Student: What is the target?

Tutor: It is TFB5, a subunit of the general transcription and DNA repair factor IIH, from Microstromatales incertae sedis. The site combines a strand, the loop after it and a neighboring helical surface.

Student: The target sequence is: MRAIRSTLLTCDAALKQLLLSLEESRPNNARFVIEDLDETHLLVDSSMVDEIRSLLQEELDKNSWSLQEGA

The starting nanobody, numbered sequentially along its chain, is: QVQLVESGGGSVQAGGSLRLSCAASGNISSIYRLGWFRQAPGKEREGVAALIASSLTPYYADSVKGRFTVSLDNAKNTVYLQMNSLKPEDTALYYCAAALFLLDGEPLKEETYDYWGQGTQVTVSA

Modelled complex:
């Protein structure tokens, strides 16, 4: 049995809240937050960093607030 | 998707200066960190400089401190690398990179960057 590797993730507060929201909708085997440290820091499962990137990228592309949506 | 396009590379004599540009396009509002990397022939790619986009806090490799300056022009969505007092050892292919967040407080670790440019060549002759 190996210890879970953790990585300190730093980002702005709005992005952190988005990540927490996205995690809440995931099943237990796809969760990635180990500890919520403060408004700009999360401790995450190191093995999930690539998936976190993908999830965040997809969500940011879907929720374009920019005027490009009208095009 | 974020696209990064480098420019400004070229040949210069030792002691000279060059300014590299990296134009960013796409969903760039998500970018937390911008960086410059380089790879010399026969060597591993190494971090050169990084910038936290919101605070403009710069980080530099020891080998370039005092000679190179990283900066961001928000109006043009362009990050620059001003390279002064160039040496032949600075000869390399230079890459621009961008990241959605900072991991473990290491702004120059290449594996933590999410988007990469195709590179621009800098050659410094003696």
């Amino acid at each position: 049995m190996r210890a879970i590797r953790s990585t300190l993730l730093t980002c702005d507060a709005a992005l952190k809240q988005l990540l927490l929201s996205l995690e809440e909708s995931r099943p237990n085997n796809a969760r990635f937050v180990i500890e919520d440290l403060d408004e700009t820091h999360l401790l995450v499962d190191s093995s999930m960093v690539d998936e976190i990137r993908s999830l965040l990228q997809e969500e940011l592309d879907k929720n374009s607030w920019s005027l490009q949506e009208g095009a | 998707q974020v696209q990064l396009v480098e420019s400004g590379g070229g040949s210069v004599q030792a002691g000279g200066s060059l300014r590299l540009s990296c134009a960013a396009s796409g969903n760039i509002s998500s970018i937390y960190r911008l960086g410059w990397f380089r790879q010399a022939p026969g060597k591993e790619r190494e971090g050169v400089a990084a910038l936290i986009a919101s605070s403009l806090t710069p980080y530099y490799a020891d080998s370039v401190k005092g000679r190179f300056t990283v900066s961001l022009d928000n109006a043009k969505n362009t990050v620059y690398l001003q390279m002064n007092s160039l040496k032949p050892e600075d000869t390399a292919l230079y890459y621009c990179a961008a990241a959605l967040f900072l991991l473990d407080g290491e702004p120059l670790k290449e594996e933590t960057y999410d988007y990469w440019g195709q590179g621009t060549q800098v050659t410094v002759s003696a």

How do they meet?

Tutor: Mostly through the binder's CDR3, which pairs backbone to backbone with target Leu8 and Thr10 and reaches Arg53 on the helix. All structures and binding verdicts here come from predictions of the interface, not from measurements.

Student: What does A53T do? The binder's Ala53, in CDR2, has no lasting contact with the target.

Tutor: The predicted effect is positive, so this becomes the reference. Thr53 makes no contact either. Binder Leu103 now meets target Val49, but any link to the mutation is unclear.

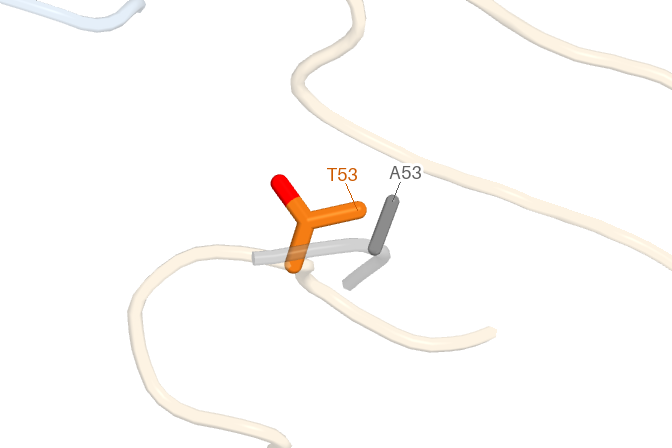
A53T, with no target residue near enough to draw; close-ups show old side chains in gray, new ones in orange and target residues in blue. Only one of the repeated predictions is pictured each time, with dashes for its possible hydrogen bonds; only those that persist from model to model count as bonds in the text.

Student: And L100W/D114E, in CDR3? Leu100 touches target Leu56 and Leu60. Asp114 lies against target Arg53, forming a salt bridge, and its backbone hydrogen-bonds to Gln57.

Tutor: The calculation favors the pair, and both are carried forward. Trp100 spreads across the target's Arg53, Leu56, Gln57 and Leu60, while Glu114 keeps only the salt bridge. Broader coverage of the helix may help, but neither mutation is isolated.

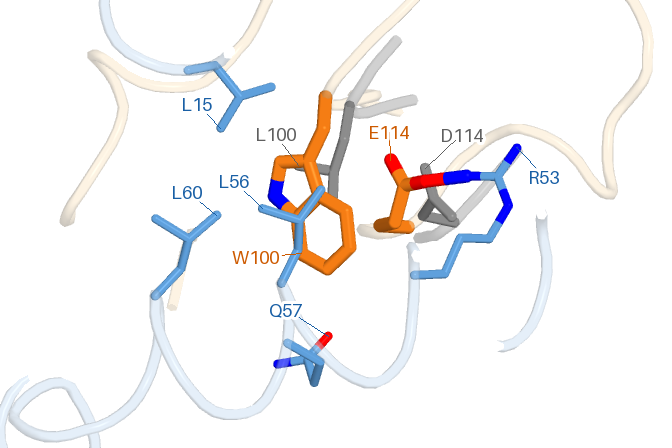
L100W/D114E beside target Leu15, Arg53, Leu56, Gln57 and Leu60.

Student: What about R33V/G105D? Arg33 in CDR1 sits near the target's Arg53, and Gly105 in CDR3 touches nothing.

Tutor: This variant is favored and becomes the reference. Val33 makes no contact, and Asp105 hydrogen-bonds to target Thr10. Removing repulsion between the arginines could help, as could the new bond.

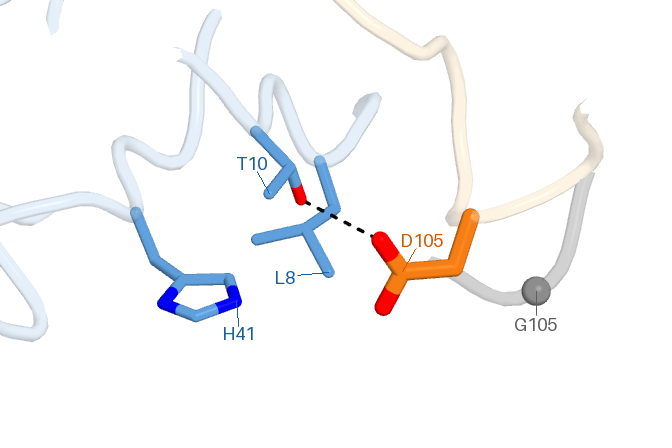
G105D near target Leu8, Thr10 and His41, with the old binder laid onto the new pose.

Student: How does L102S/E114Q fare? Leu102 rests against target Thr10 and bonds with its backbone; Glu114 contacts and ion-pairs with target Arg53.

Tutor: It is disfavored, so the reference stands. Ser102 keeps the backbone bond but loses the packing, and neutral Gln114 touches Arg53 without a salt bridge. Either loss might be responsible.

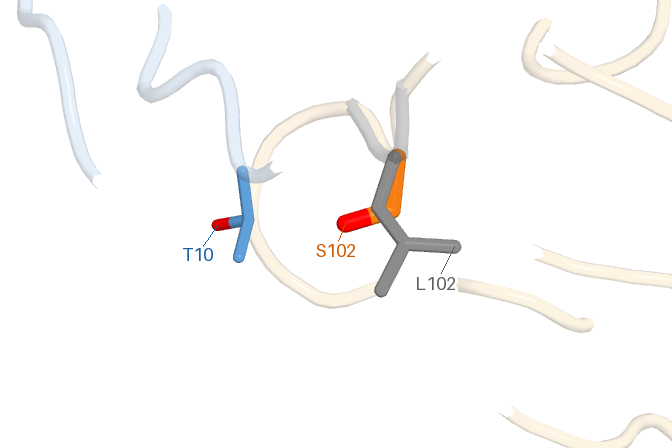
L102S beside target Thr10.

Student: Take Y32G/F101V. Tyr32 in CDR1 covers target Thr10, Cys11 and Asp12, while Phe101 in CDR3 meets Leu9, Ile52 and Leu56.

Tutor: The predicted effect is strongly negative. Gly32 touches nothing, and Val101 reaches only target Cys11. Removing both rings probably leaves the loop uncovered and the hydrophobic patch between strand and helix unfilled.

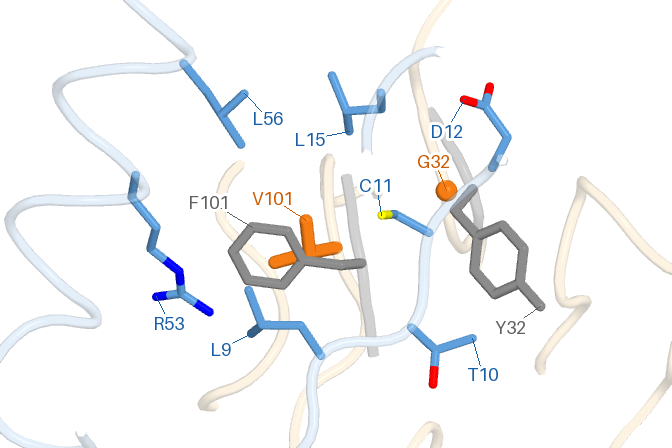
Y32G/F101V with target Leu9, Thr10, Cys11, Asp12, Leu15, Arg53 and Leu56.

Student: What of Y32H/L103D? Tyr32 lies along that target loop, and Leu103 touches target Thr7 and Val49.

Tutor: The calculation strongly disfavors it. His32 retains Thr10 and Cys11 but not Asp12. Asp103 keeps Thr7 and gains a salt bridge to Arg53, yet loses Val49, and the binder's Asp105 bond to Thr10 disappears. A charge may suit this partly nonpolar spot poorly, though His32 could share the blame.

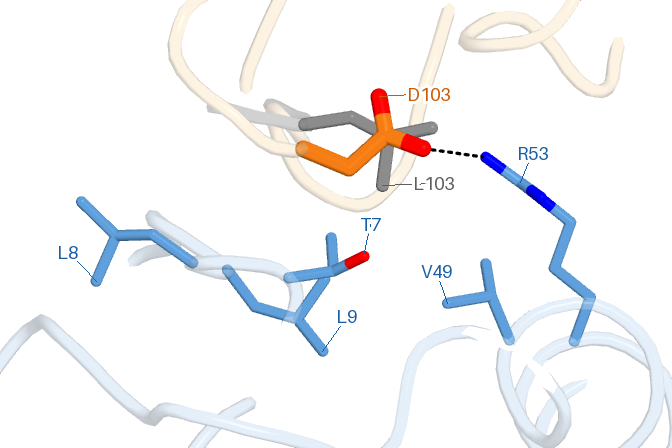
L103D among target Thr7, Leu8, Leu9, Val49 and Arg53.

Student: And L102H/E114Y, replacing the leucine against target Thr10 and the glutamate paired with target Arg53?

Tutor: This is also heavily disfavored. His102 keeps both kinds of contact with Thr10, and Tyr114 touches Arg53 without a salt bridge. Binder Asp105 loses Thr10 and Phe101 loses target Ile52, suggesting that CDR3 sits differently.

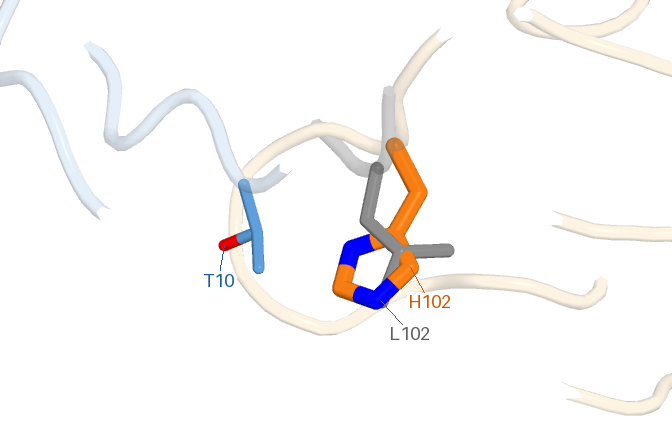
L102H beside target Thr10.

Student: What does Y32R do alone, given the tyrosine's contacts with target Thr10, Cys11 and Asp12?

Tutor: Its predicted effect is negative. Arg32 touches only Cys11 and forms no salt bridge with Asp12. Binder Leu102 also stops resting on Thr10, and Asp105 loses its bond there, so the tyrosine may help organize this corner.

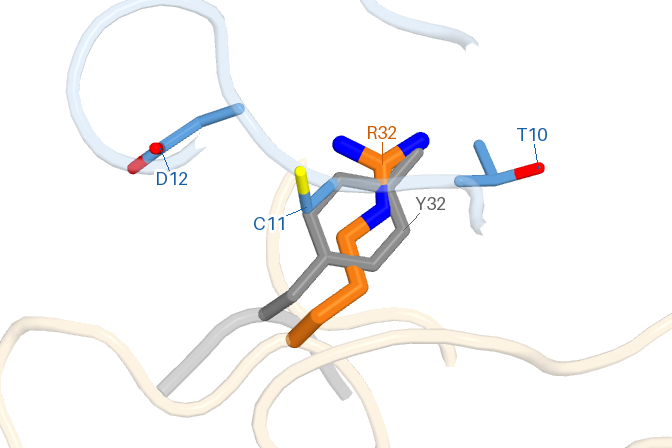
Y32R near target Thr10, Cys11 and Asp12.

Student: How about L56G? This is the binder's own Leu56, in CDR2, which has no regular target partner.

Tutor: The prediction is essentially unchanged, and the reference stays. Gly56 makes no contact either, consistent with a position outside the interface.

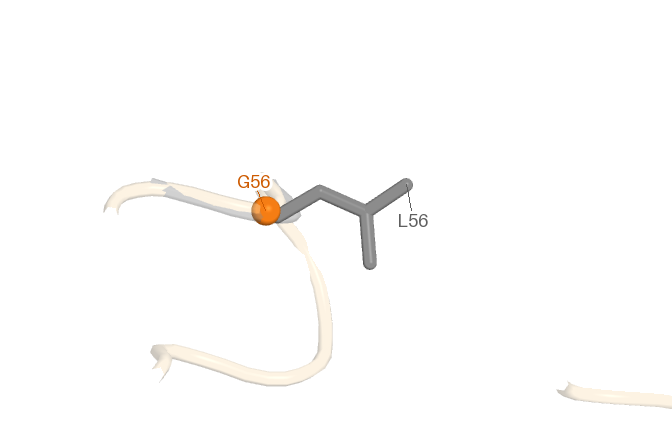
Binder mutation L56G, with no target residue close enough to draw.

Student: Consider W100L/P107T. Trp100 spans target Arg53, Leu56, Gln57 and Leu60, while Pro107 in CDR3 touches none of the target.

Tutor: The calculation favors this variant, making it the reference. The restored Leu100 touches only target Leu56, and Thr107 makes no contact, so contacts don't explain the gain. Replacing proline might relax the loop, but that is untested alone. The tryptophan's broad coverage is evidently dispensable in this background.

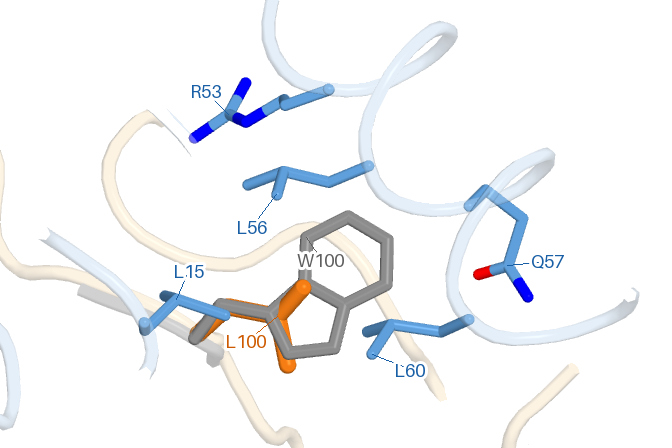
W100L beside target Leu15, Arg53, Leu56, Gln57 and Leu60.

Student: What happens with L103F, where leucine meets target Thr7 and Val49?

Tutor: It is disfavored. Phe103 keeps those partners and adds Leu9, Ile52 and Arg53, but the pose shifts. Binder Tyr32 loses target Cys11, and Leu100 trades target Leu56 for Leu60. The ring seems to fit only by displacing the binder.

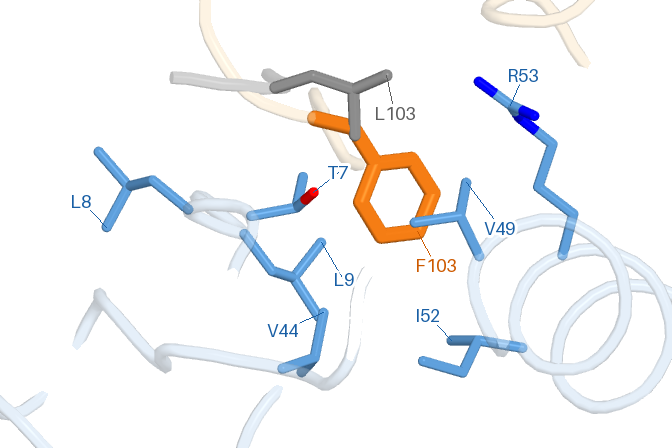
L103F among target Thr7, Leu8, Leu9, Val44, Val49, Ile52 and Arg53.

Student: And L103T/E111Q? Leu103 touches target Thr7 and Val49, and Glu111 in CDR3 bonds to target Arg53 through its backbone.

Tutor: The predicted effect is about neutral, so neither is adopted. Thr103 keeps Thr7, and binder Phe101 picks up Val49, perhaps compensating. Gln111 preserves the backbone bond, which needs no particular side chain.

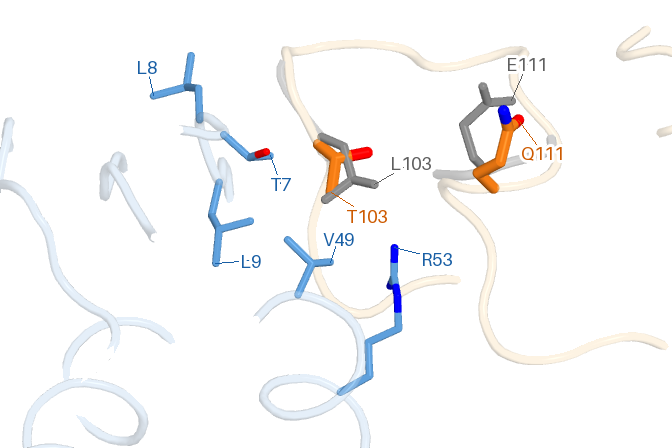
L103T/E111Q with target Thr7, Leu8, Leu9, Val49 and Arg53.

Student: What about L102F alone? Leu102 has packing and a backbone bond with target Thr10.

Tutor: The calculation disfavors it by a wide margin. Phe102 retains both, but binder Asp105 loses its bond to Thr10, and Asp104 and Glu114 no longer rest against target Thr7 and Arg53, respectively. The ring probably disturbs how the surrounding loop sits.

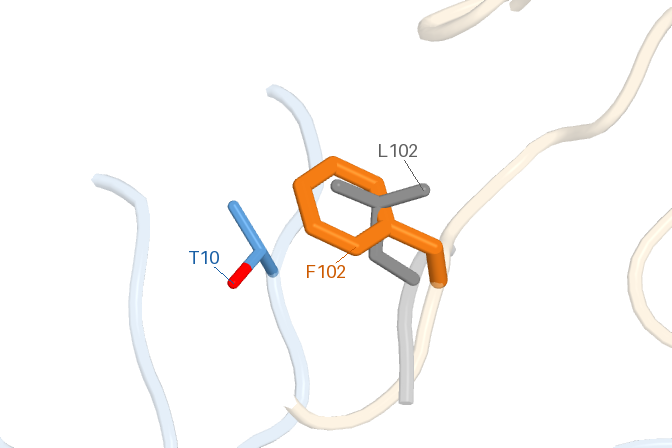
L102F beside target Thr10.

Student: Take S29F/E114D. Ser29 in CDR1 makes no contact, and Glu114 in this reference lies against target Arg53 without a salt bridge.

Tutor: The predicted effect is negative. Phe29 finds no partner, while Asp114 forms a salt bridge with Arg53 but loses the packing. Binder Leu102 also loses its packing with target Thr10. Glutamate's length may matter, though Phe29 could contribute.

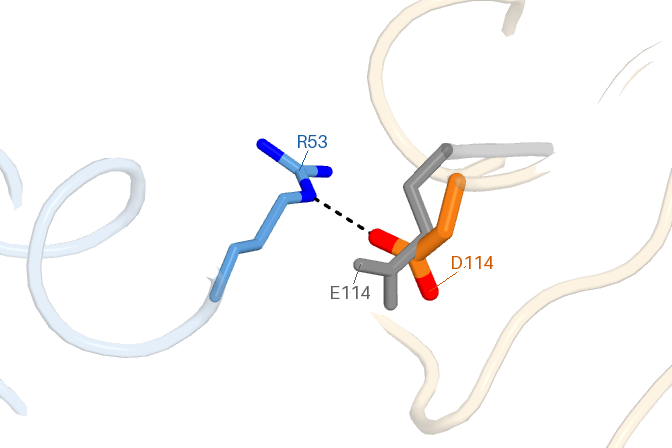
E114D beside target Arg53.

Student: How does Y32L/Y115N do? Tyr32 touches target Thr10 and Cys11, and Tyr115 in CDR3 both rests on and hydrogen-bonds to target Gln57.

Tutor: It is disfavored. Leu32 keeps only Thr10, and Asn115 has no contact. Both replacements probably lack tyrosine's reach, but their costs can't be separated.

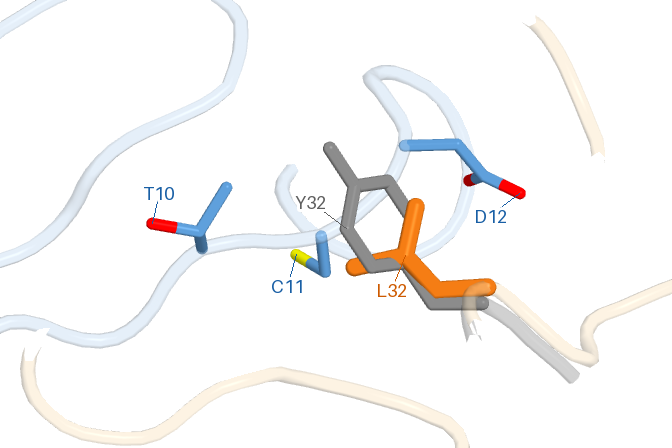
Y32L near target Thr10, Cys11 and Asp12.

Student: And D105G/E114D, which restores two starting residues? Asp105 bonds to target Thr10, and Glu114 lies against target Arg53.

Tutor: Here the predicted effect is negative. Gly105 makes no contact, and Asp114 again swaps packing for a salt bridge, while binder Thr112 loses its backbone bond to Arg53. This suggests that at least one of the two replaced residues is useful.

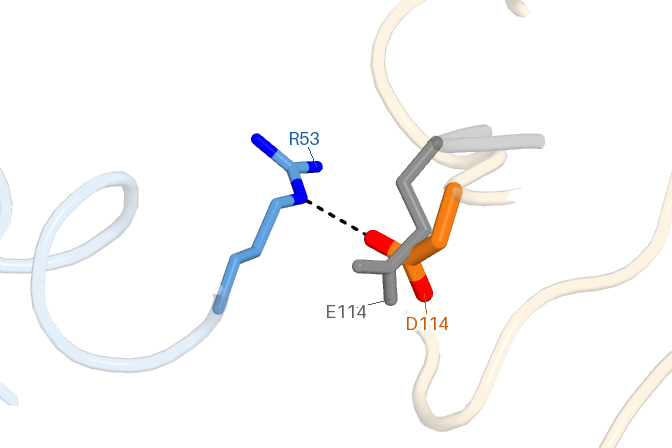
E114D with target Arg53.

Student: What of L100I/L102F? Leu100 contacts target Leu56, and Leu102 sits against target Thr10, bonded to its backbone.

Tutor: The pair is strongly disfavored. Ile100 keeps Leu56 and adds target Leu15, and Phe102 holds on to Thr10, but the binder's Asp105 bond disappears again. L102F alone is enough for a large predicted loss, so this says little about isoleucine.

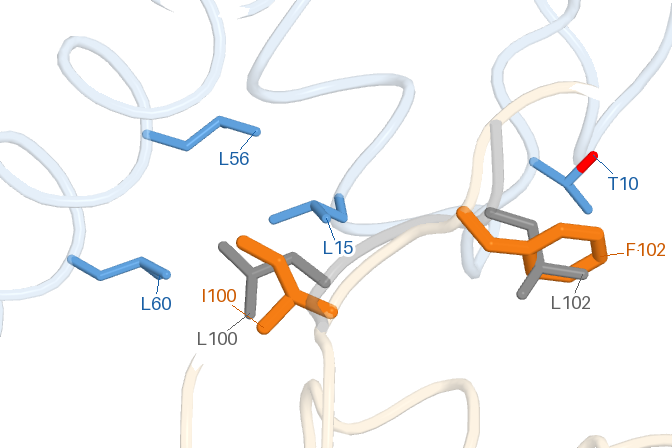
L100I/L102F with target Thr10, Leu15, Leu56 and Leu60.

Student: And Y32G/L102M? Tyr32 covers target Thr10 and Cys11, and Leu102 has its packing and backbone bond with Thr10.

Tutor: The predicted effect is large and negative. Gly32 loses all contact. Met102 preserves the leucine's interactions, yet binder Asp105 lets go of Thr10, as it does with histidine or phenylalanine at 102. Methionine may unsettle the loop similarly, though losing Tyr32 could also explain it.

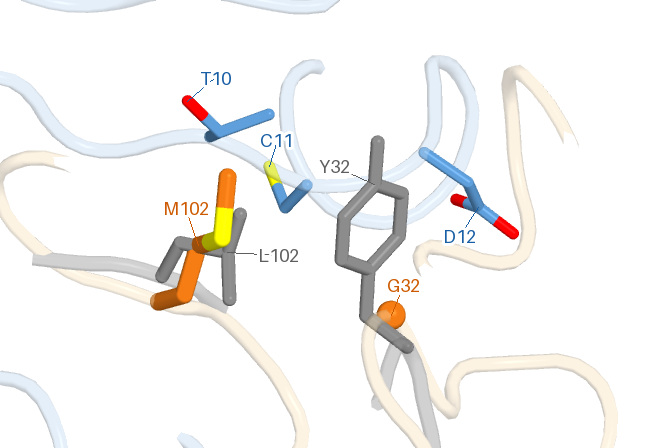
Y32G/L102M near target Thr10, Cys11 and Asp12.

Student: Which design comes out best overall?

Tutor: The reference reached with W100L/P107T. It differs from the start by R33V/A53T/G105D/P107T/D114E, is strongly favored over it and has a confidently predicted interface.

Its sequence is: QVQLVESGGGSVQAGGSLRLSCAASGNISSIYVLGWFRQAPGKEREGVAALITSSLTPYYADSVKGRFTVSLDNAKNTVYLQMNSLKPEDTALYYCAAALFLLDDETLKEETYEYWGQGTQVTVSA

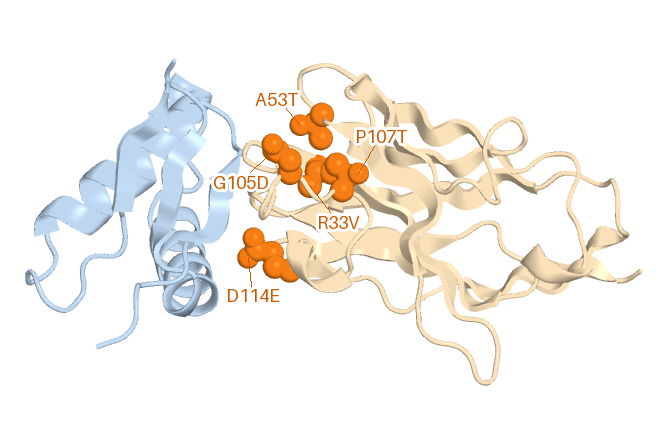
The final complex, with the target pale blue, the binder pale orange and side chains that differ from the start as orange spheres.

Student: So what does this target want from a binder?

Tutor: The predictions favor a CDR3 that pairs with the target's strand through the backbones of binder Leu102 and Asp104. Around target Thr10, they favor leucine at 102, tyrosine at 32 and a hydrogen-bonding aspartate at 105. Binder Phe101 fills the hydrophobic patch of target Leu9, Ile52 and Leu56, with leucine sufficient at 100. Position 103 suits a modest, uncharged side chain, leucine or apparently threonine. Along the helix, the favored design sets Glu114 against target Arg53 and Tyr115 against target Gln57, and has no arginine at 33, though these preferences rest on paired mutations.

The predictions argue against phenylalanine at 102 or 103 and arginine at 32 and, less directly, against a charge at 103 or shrinking the rings at 32, 101 and 115. Extra contacts or a salt bridge do not ensure better predicted binding, especially when the arrangement around target Thr10 is disturbed.